Recognition of a bacterial lipocalin-like protein by an antibody Fv

The target was a bacterial lipocalin-like domain-containing protein, or one domain of it: MATYYPLAAGNEWQYKQKDGSTYVNKVTAANGNEYQMHNSAANTSSTMKLEGQKYIMDALEAGNFQQWLGNDLNNGDSWEIKFKANGLDCILIMTVKDTNTTKEVEGKTYNNVLFIEAENKIVMNGTIMPLNFFTQYYYADGVGLVLTTSSAGDIHALVSYKLI

The starting binder was an antibody Fv: VH: QITLKESGPTLVKPTQTLTLTCTFSGFSLSAIERWISWIRQPPGKALEWLALILPNNKTYNNPSLKSRLTVTKDTSKNQVVLTMTNMDPVDTATYYCARSSKYQPLKYWGQGTLVTVSS VL: DIQMTQSPSSLSTSVGDRVTITCRASQGIDKGLAWYQQKPGKAPKLLIYEASNLASGVASRFSGSGSGTDFTFTISSLQPEDVATYFCQQDDEAHSTFGQGTKLEIK

A model of the two together, with the target as the first chain:
Amino acid sequence: MATYYPLAAGNEWQYKQKDGSTYVNKVTAANGNEYQMHNSAANTSSTMKLEGQKYIMDALEAGNFQQWLGNDLNNGDSWEIKFKANGLDCILIMTVKDTNTTKEVEGKTYNNVLFIEAENKIVMNGTIMPLNFFTQYYYADGVGLVLTTSSAGDIHALVSYKLI
Amino acid sequence: QITLKESGPTLVKPTQTLTLTCTFSGFSLSAIERWISWIRQPPGKALEWLALILPNNKTYNNPSLKSRLTVTKDTSKNQVVLTMTNMDPVDTATYYCARSSKYQPLKYWGQGTLVTVSS
Amino acid sequence: DIQMTQSPSSLSTSVGDRVTITCRASQGIDKGLAWYQQKPGKAPKLLIYEASNLASGVASRFSGSGSGTDFTFTISSLQPEDVATYFCQQDDEAHSTFGQGTKLEIK
Repeated sequence: MATYYPLAAGNEWQYKQKDGSTYVNKVTAANGNEYQMHNSAANTSSTMKLEGQKYIMDALEAGNFQQWLGNDLNNGDSWEIKFKANGLDCILIMTVKDTNTTKEVEGKTYNNVLFIEAENKIVMNGTIMPLNFFTQYYYADGVGLVLTTSSAGDIHALVSYKLI
Repeated sequence: QITLKESGPTLVKPTQTLTLTCTFSGFSLSAIERWISWIRQPPGKALEWLALILPNNKTYNNPSLKSRLTVTKDTSKNQVVLTMTNMDPVDTATYYCARSSKYQPLKYWGQGTLVTVSS
Repeated sequence: DIQMTQSPSSLSTSVGDRVTITCRASQGIDKGLAWYQQKPGKAPKLLIYEASNLASGVASRFSGSGSGTDFTFTISSLQPEDVATYFCQQDDEAHSTFGQGTKLEIK
């Protein structure tokens, strides 16, 4: 069974952005199946819950826990994350594009990579409107998030990691 | 690091068109964090929201100024441009651009640029 | 448009005092309300979002409460560095509005 996001207190991942700046995402605490996550770039925290093979997270709205990821996903699987942001009702549509690809990131090759693409939409006057903004997430088995890209040219590349 | 910076003229004559550019950098992994707002503040007065531009180029303008405002973006330069026509001395204000973080609306603000409208 | 009414318009009090500022929306906005601090010559700083959530990097003496139309912002123990103007903002719709502000001074 794959492990696309290894969770233990002290696990950390360092990412480099397009402008060369870096940040760290870290598991700062664990209590049962709940893990506290901290992002050093935005100085923000969130909670991830591991329920069976599913990762349940308030990634987009504090306290709003929904499936973010899973270890048991198949090609074409899709789910919605509904949340409120900046006064607007938002929908993020997650779609599994490939469950076993390969990515070279910062000179290192990762095999057994899960590729998920997220499509952003909003609800305006009862009508769903696409934002034409896509985010690509690449999760390597046994490692975690190795690459994030976007349709606007963002790149967040894993440069180092530490697993307890 | 996340930054925004407003640039453009600091002195404009009445009836002229103001053009301000917001240049931004830093990370953004979600569409929400690429929502750019323009806000202004006359000296000693309250903040006034002007406009919002979304990643699909949809804009929402303050209704009291709607016909005077145009907001566009140049994704190749990470820039958002505000154009405001028919400037009047009452439009003298510090103009800010701002963006949200993942959870927090208008978390990141530029330093602001004071625009004086005077004959 | 949703109008935001802040009270009081100005307030002068002592270091260590509890400060309370209120904001009323002209119609229900659920919890779509934010509070900002602005010091002279500086851009506003987000303090509170969604009525009660503390923004990252903000001191715990700041808090917010309320829902619907009536909202309260509190400084539990005023510090000298808290001298500023404070604004509420409704963000329940894409077309946002700000309150008129509350100027806070120390006696």

The site combined nonpolar strand residues, including F83, L88 and F133, with the charged K84 and D154 and loops around L60, N86 and L131. Binder residues are marked HC (heavy chain) or LC (light chain), unmarked residues are the target's, and numbering is sequential along each chain. All complexes were modelled and all outcomes predicted, not measured. The starting binder served as the first lead.

1. HC P55→L replaced a CDR-H2 proline that lay against F133. The resulting complex was predicted to be looser than that of the current lead. No reliable pose emerged, but the proline ring may have both shaped the loop and fitted the aromatic surface.

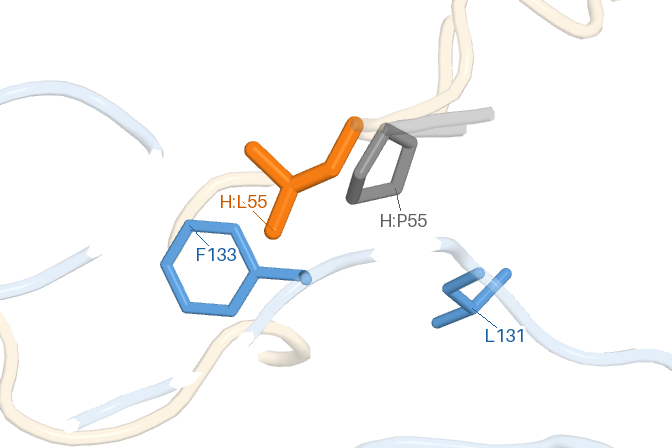
HC P55→L is shown near L131 and F133, with the old side chain gray, the new one orange and target residues blue. Dashes in these pictures mark polar contacts in a single prediction; only those that persist from model to model count as bonds in the text.

2. HC W35→F reduced a CDR-H1 aromatic that touched N86, L88, C90 and I122. The variant was expected to bind far more tightly and became the current lead. Phenylalanine met N86 and L131, while HC L54 and HC Y60 gained contact with L88, and HC K58 with M124. The smaller ring probably let CDR-H2 settle onto this nonpolar patch.

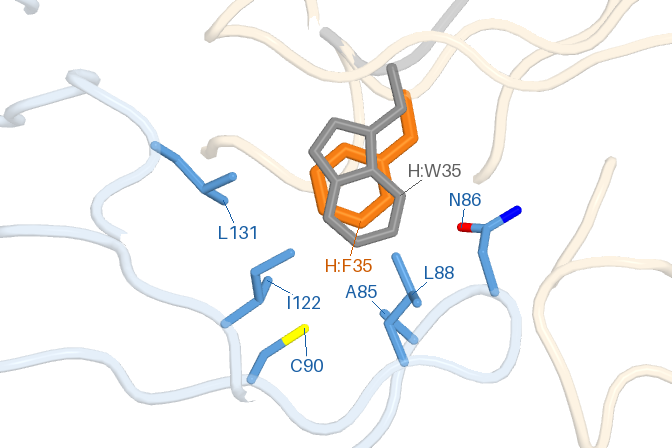
HC W35→F is shown with N86, L88, C90, I122 and L131.

3. HC L29→I/L52→G changed two leucines. The first touched T148 and H156 and hydrogen-bonded through its backbone to T135; the second grazed N86 and L88. This form was predicted to grip far less tightly than the current lead. Its placement was uncertain, and either isoleucine's branching near the backbone or glycine's flexibility could have disturbed the loops.

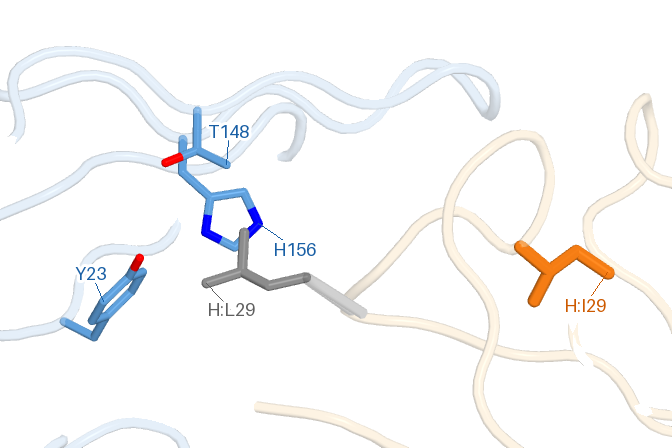
HC L29→I is laid onto the earlier pose beside Y23, T148 and H156.

4. HC L52→P/K102→E replaced the leucine bordering N86 and L88 and a CDR-H3 lysine resting on A59 and L60. With both acquired, the complex was computed to be far less stable. It had no dependable geometry. Proline may have distorted the backbone, or glutamate may have been repelled by the acidic D58 and E61.

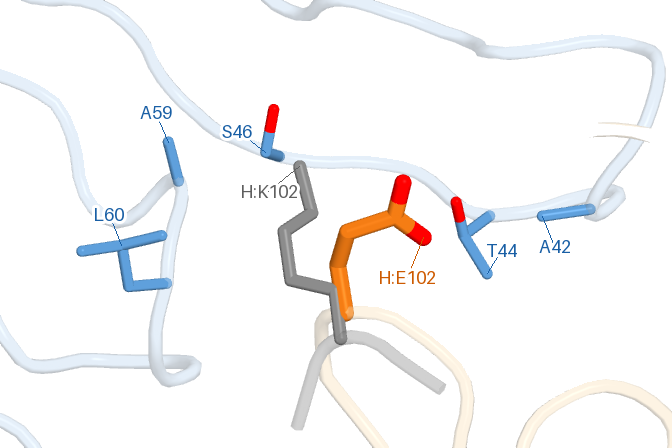
HC K102→E is shown with A42, T44, A59 and L60.

5. HC F35→Y/P55→L added a hydroxyl to the ring touching N86 and L131 and removed the proline on F133. In predicted binding, this was a long step backward from the current lead. The pose was unresolved. Burying a hydroxyl may have been costly, but the proline substitution had already been unfavorable in the starting binder.

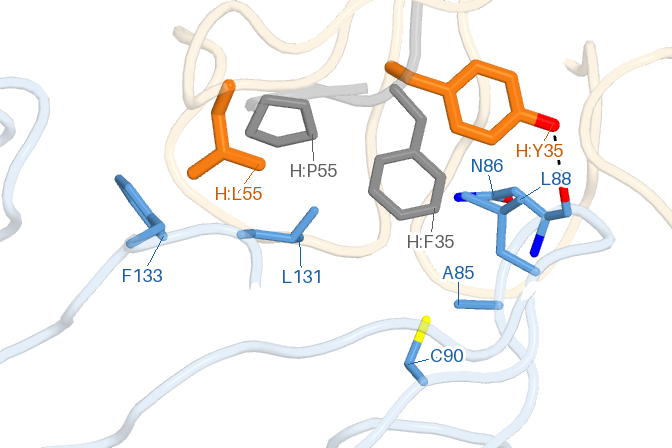
HC F35→Y/P55→L is shown with N86, L88, L131 and F133.

6. HC R34→I/K58→I replaced an arginine that lay on F133 and formed a salt bridge with D154, and a lysine touching M124. With this pair, predicted binding weakened sharply. No trustworthy pose resulted. Isoleucine could not have kept the salt bridge, a plausible cost, although neither substitution was tested alone.

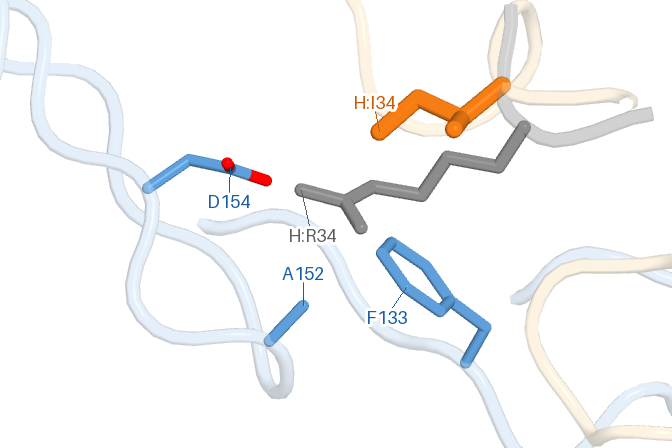
HC R34→I is shown with F133, A152 and D154.

7. HC L54→Y/N56→M altered a leucine against L88 and L131 and an asparagine hydrogen-bonded to the backbones of P130 and L131. The complex was predicted to be much looser than the current lead's. Its contacts could not be assigned; crowding by tyrosine and loss of the asparagine amide were both possible causes.

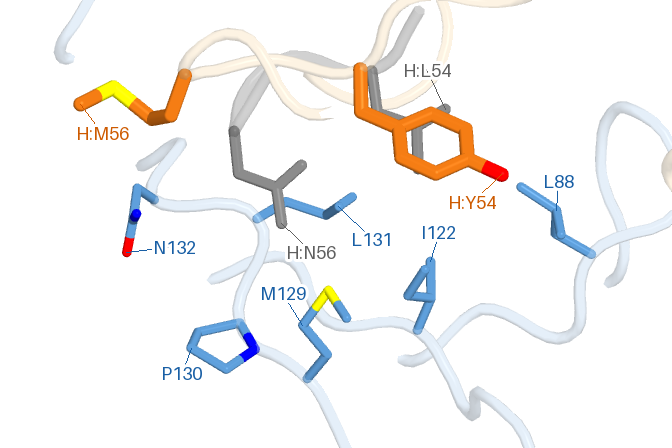
HC L54→Y/N56→M is laid onto the earlier pose near L88, P130 and L131.

8. LC E93→D shortened a CDR-L3 acid that only brushed N86 and G87. The variant was expected to bind about as well as the current lead, which was retained. Aspartate found no steady partner, and the pose shifted, with HC I32 exchanging F83 for N86 and C90. This peripheral side chain apparently contributed little.

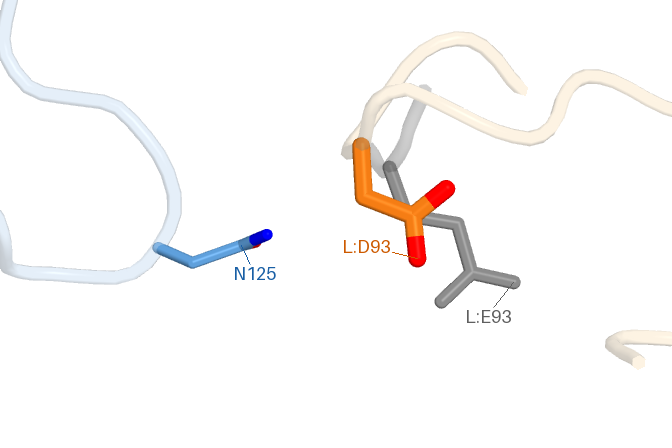
LC E93→D is shown near N125, with the old binder laid onto the new pose.

9. HC I32→P replaced a CDR-H1 isoleucine seated on F83 and A85. The proline form was predicted to hold the target far less tightly. It could not be placed reliably. Proline probably sacrificed nonpolar contact while restricting the loop's backbone.

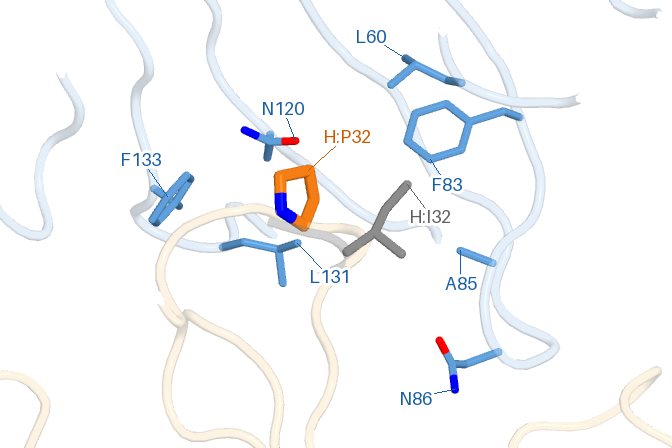
HC I32→P is laid onto the earlier pose near F83, A85 and N86.

10. HC N56→E/K102→G changed the asparagine bonded to the P130 and L131 backbones and the lysine on A59 and L60. Given both, the complex was expected to be less stable. Glutamate touched N132 without those bonds, glycine made no lasting contact, and HC Y103 lost its hydrogen bond to D58. Losses in either loop could have been responsible.

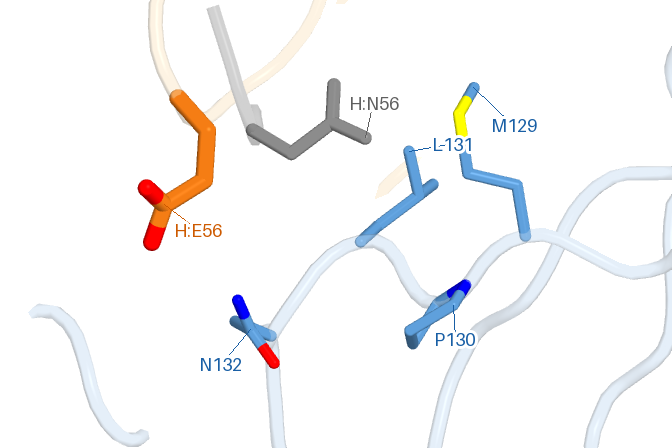
HC N56→E is shown with M129, P130, L131 and N132.

11. HC S28→N/S100→N replaced a CDR-H1 serine that skimmed D154 and a CDR-H3 serine hydrogen-bonded to N86. In predicted binding this was an improvement, and the design became the current lead. HC N100 kept the bond, HC N28 had no steady contact, and HC L52 closed on N86, though HC Y103 lost D58. A better fit around N86 was plausible, but the two substitutions were not separated.

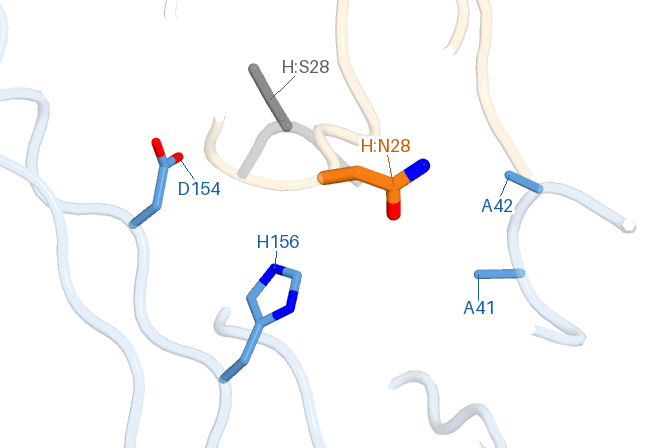
HC S28→N is shown with A41, A42, D154 and H156.

12. HC R34→Y/Y108→R exchanged the arginine engaging F133 and D154 and a tyrosine in slight contact with A41 and A42. With these, predicted binding improved, and both were carried forward into the current lead. HC Y34 lay against F133, A152 and D154 and hydrogen-bonded to the last, while HC R108 only grazed A41. The HC N28 backbone gained a bond to H156 as HC L29 lost its bond to T135. A ring with a polar tip may have suited this mixed surface, although the gain belonged to the pair.

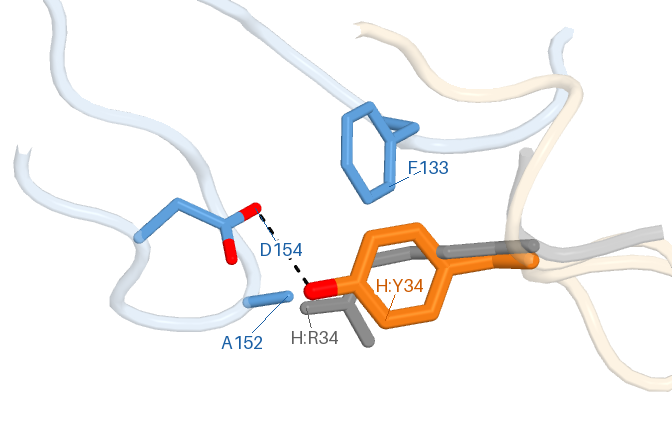
HC R34→Y is shown with F133, A152 and D154.

13. HC Y103→F/LC A94→Q altered a tyrosine that lay along A59 to A62 and hydrogen-bonded to the S45 backbone, and an alanine at the edge of N86 to L88. The complex was predicted to be far looser than the current lead's. The pose shifted, both new residues made only glancing contacts, and HC I32 left F83. The hydroxyl may have anchored CDR-H3, or glutamine's bulk may have displaced the binder.

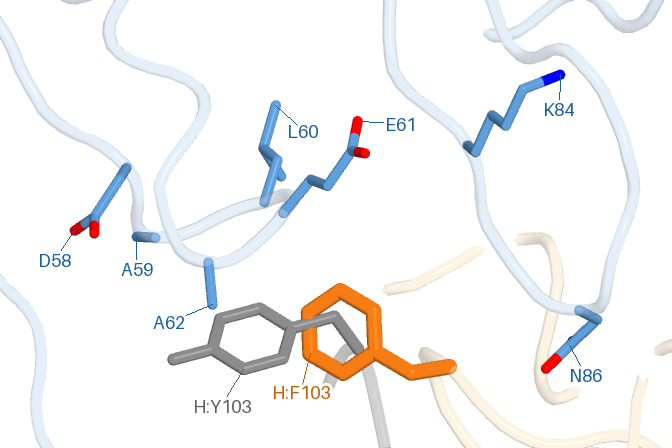
HC Y103→F is shown with D58 to A62, K84 and N86.

14. HC A31→E replaced a CDR-H1 alanine tucked against N120 and F133. The variant was expected to bind far less tightly than the current lead. No convincing pose was obtained. A space suited to a methyl group probably could not take a larger, charged side chain.

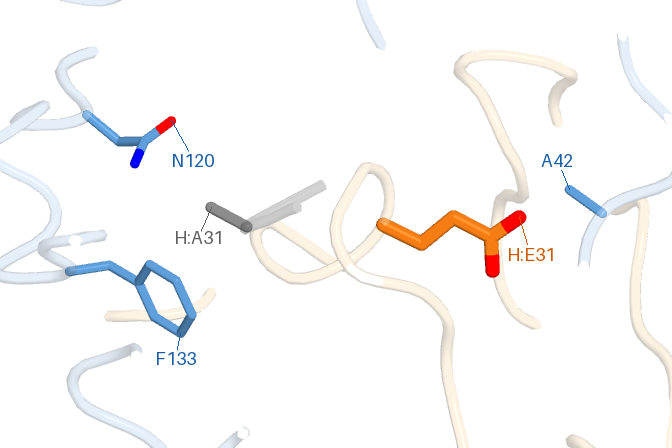
HC A31→E is laid onto the earlier pose near A42, N120 and F133.

15. HC Y34→V replaced the tyrosine spanning F133, A152 and D154. The valine form had a much weaker predicted grip. Its orientation was uncertain, but like isoleucine earlier, valine presumably lacked the reach and hydrogen-bond donor that arginine and tyrosine offered D154.

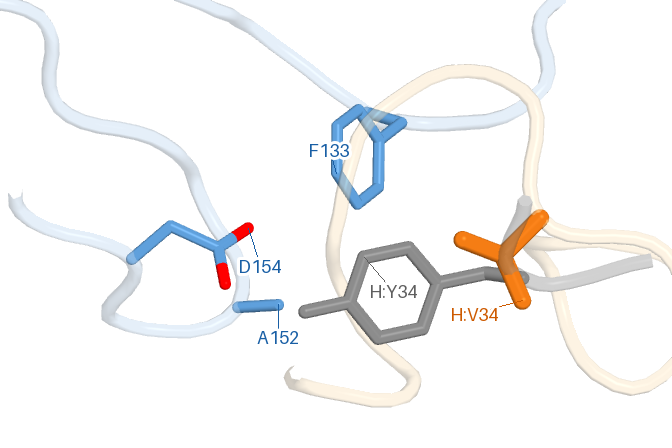
HC Y34→V is laid onto the earlier pose near F133, A152 and D154.

16. HC N56→W enlarged the residue that touched L131 and bonded to the P130 backbone. Once the binder acquired it, the complex was computed to be less stable. Tryptophan instead touched N132 and S151 and bonded to the N132 backbone. As with glutamate, contact at N132 seemed a poor exchange for the bond to P130.

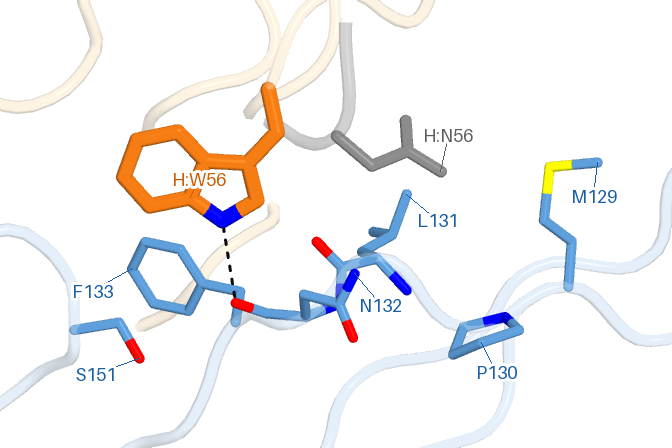
HC N56→W is shown with P130, L131, N132 and S151.

17. HC K102→W replaced the lysine that by then rested on A42 and T44. For predicted binding, this was a large step backward from the current lead. No dependable contacts were available to explain it, though the rigid indole may not have fitted where a flexible chain had.

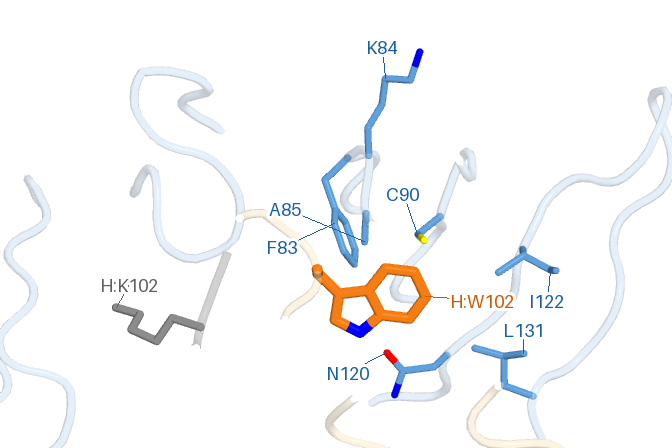
HC K102→W is laid onto the earlier pose near F83, A85, C90 and I122.

The best design overall was design 12, bearing HC S28→N/R34→Y/W35→F/S100→N/Y108→R. It had a confidently modelled interface and was predicted to bind far better than the starting binder. Its sequence was: VH: QITLKESGPTLVKPTQTLTLTCTFSGFNLSAIEYFISWIRQPPGKALEWLALILPNNKTYNNPSLKSRLTVTKDTSKNQVVLTMTNMDPVDTATYYCARNSKYQPLKRWGQGTLVTVSS VL: DIQMTQSPSSLSTSVGDRVTITCRASQGIDKGLAWYQQKPGKAPKLLIYEASNLASGVASRFSGSGSGTDFTFTISSLQPEDVATYFCQQDDEAHSTFGQGTKLEIK

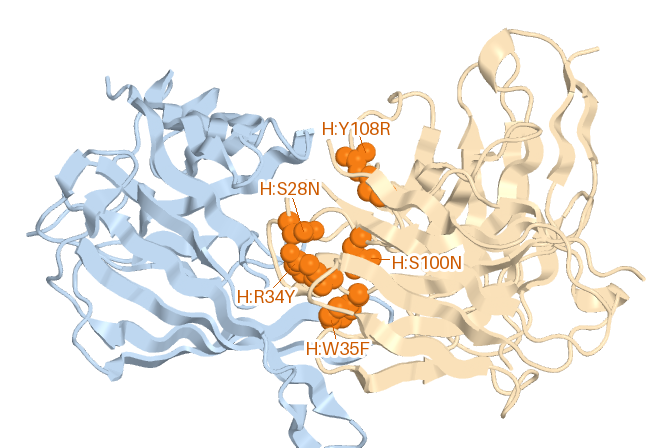
The final complex is shown with the target pale blue, the binder pale orange and side chains differing from the start as orange spheres.

The predictions favored a close nonpolar fit by the heavy chain: small HC A31 and HC P55 against F133, HC I32 on F83 and A85, and HC L54 and HC Y60 on L88. The clearest single preference was for phenylalanine over tryptophan at HC 35, beside N86 and L131.

Around this core they favored well-placed polar groups. These were a long hydrogen-bond donor at HC 34 for D154, asparagine at HC 56 for the P130 backbone and, on evidence from paired substitutions only, HC N100 for N86 and HC Y103 along the loop around L60. Lysine fared best of the residues tried at HC 102. The light chain added a backbone bond from LC D91 to G87 and a salt bridge from LC D92 to K84, neither of which was varied.

The predictions disfavored glutamate at HC 31, proline at HC 32, short branched side chains at HC 34, leucine at HC 55, and tryptophan at HC 35, HC 56 or HC 102.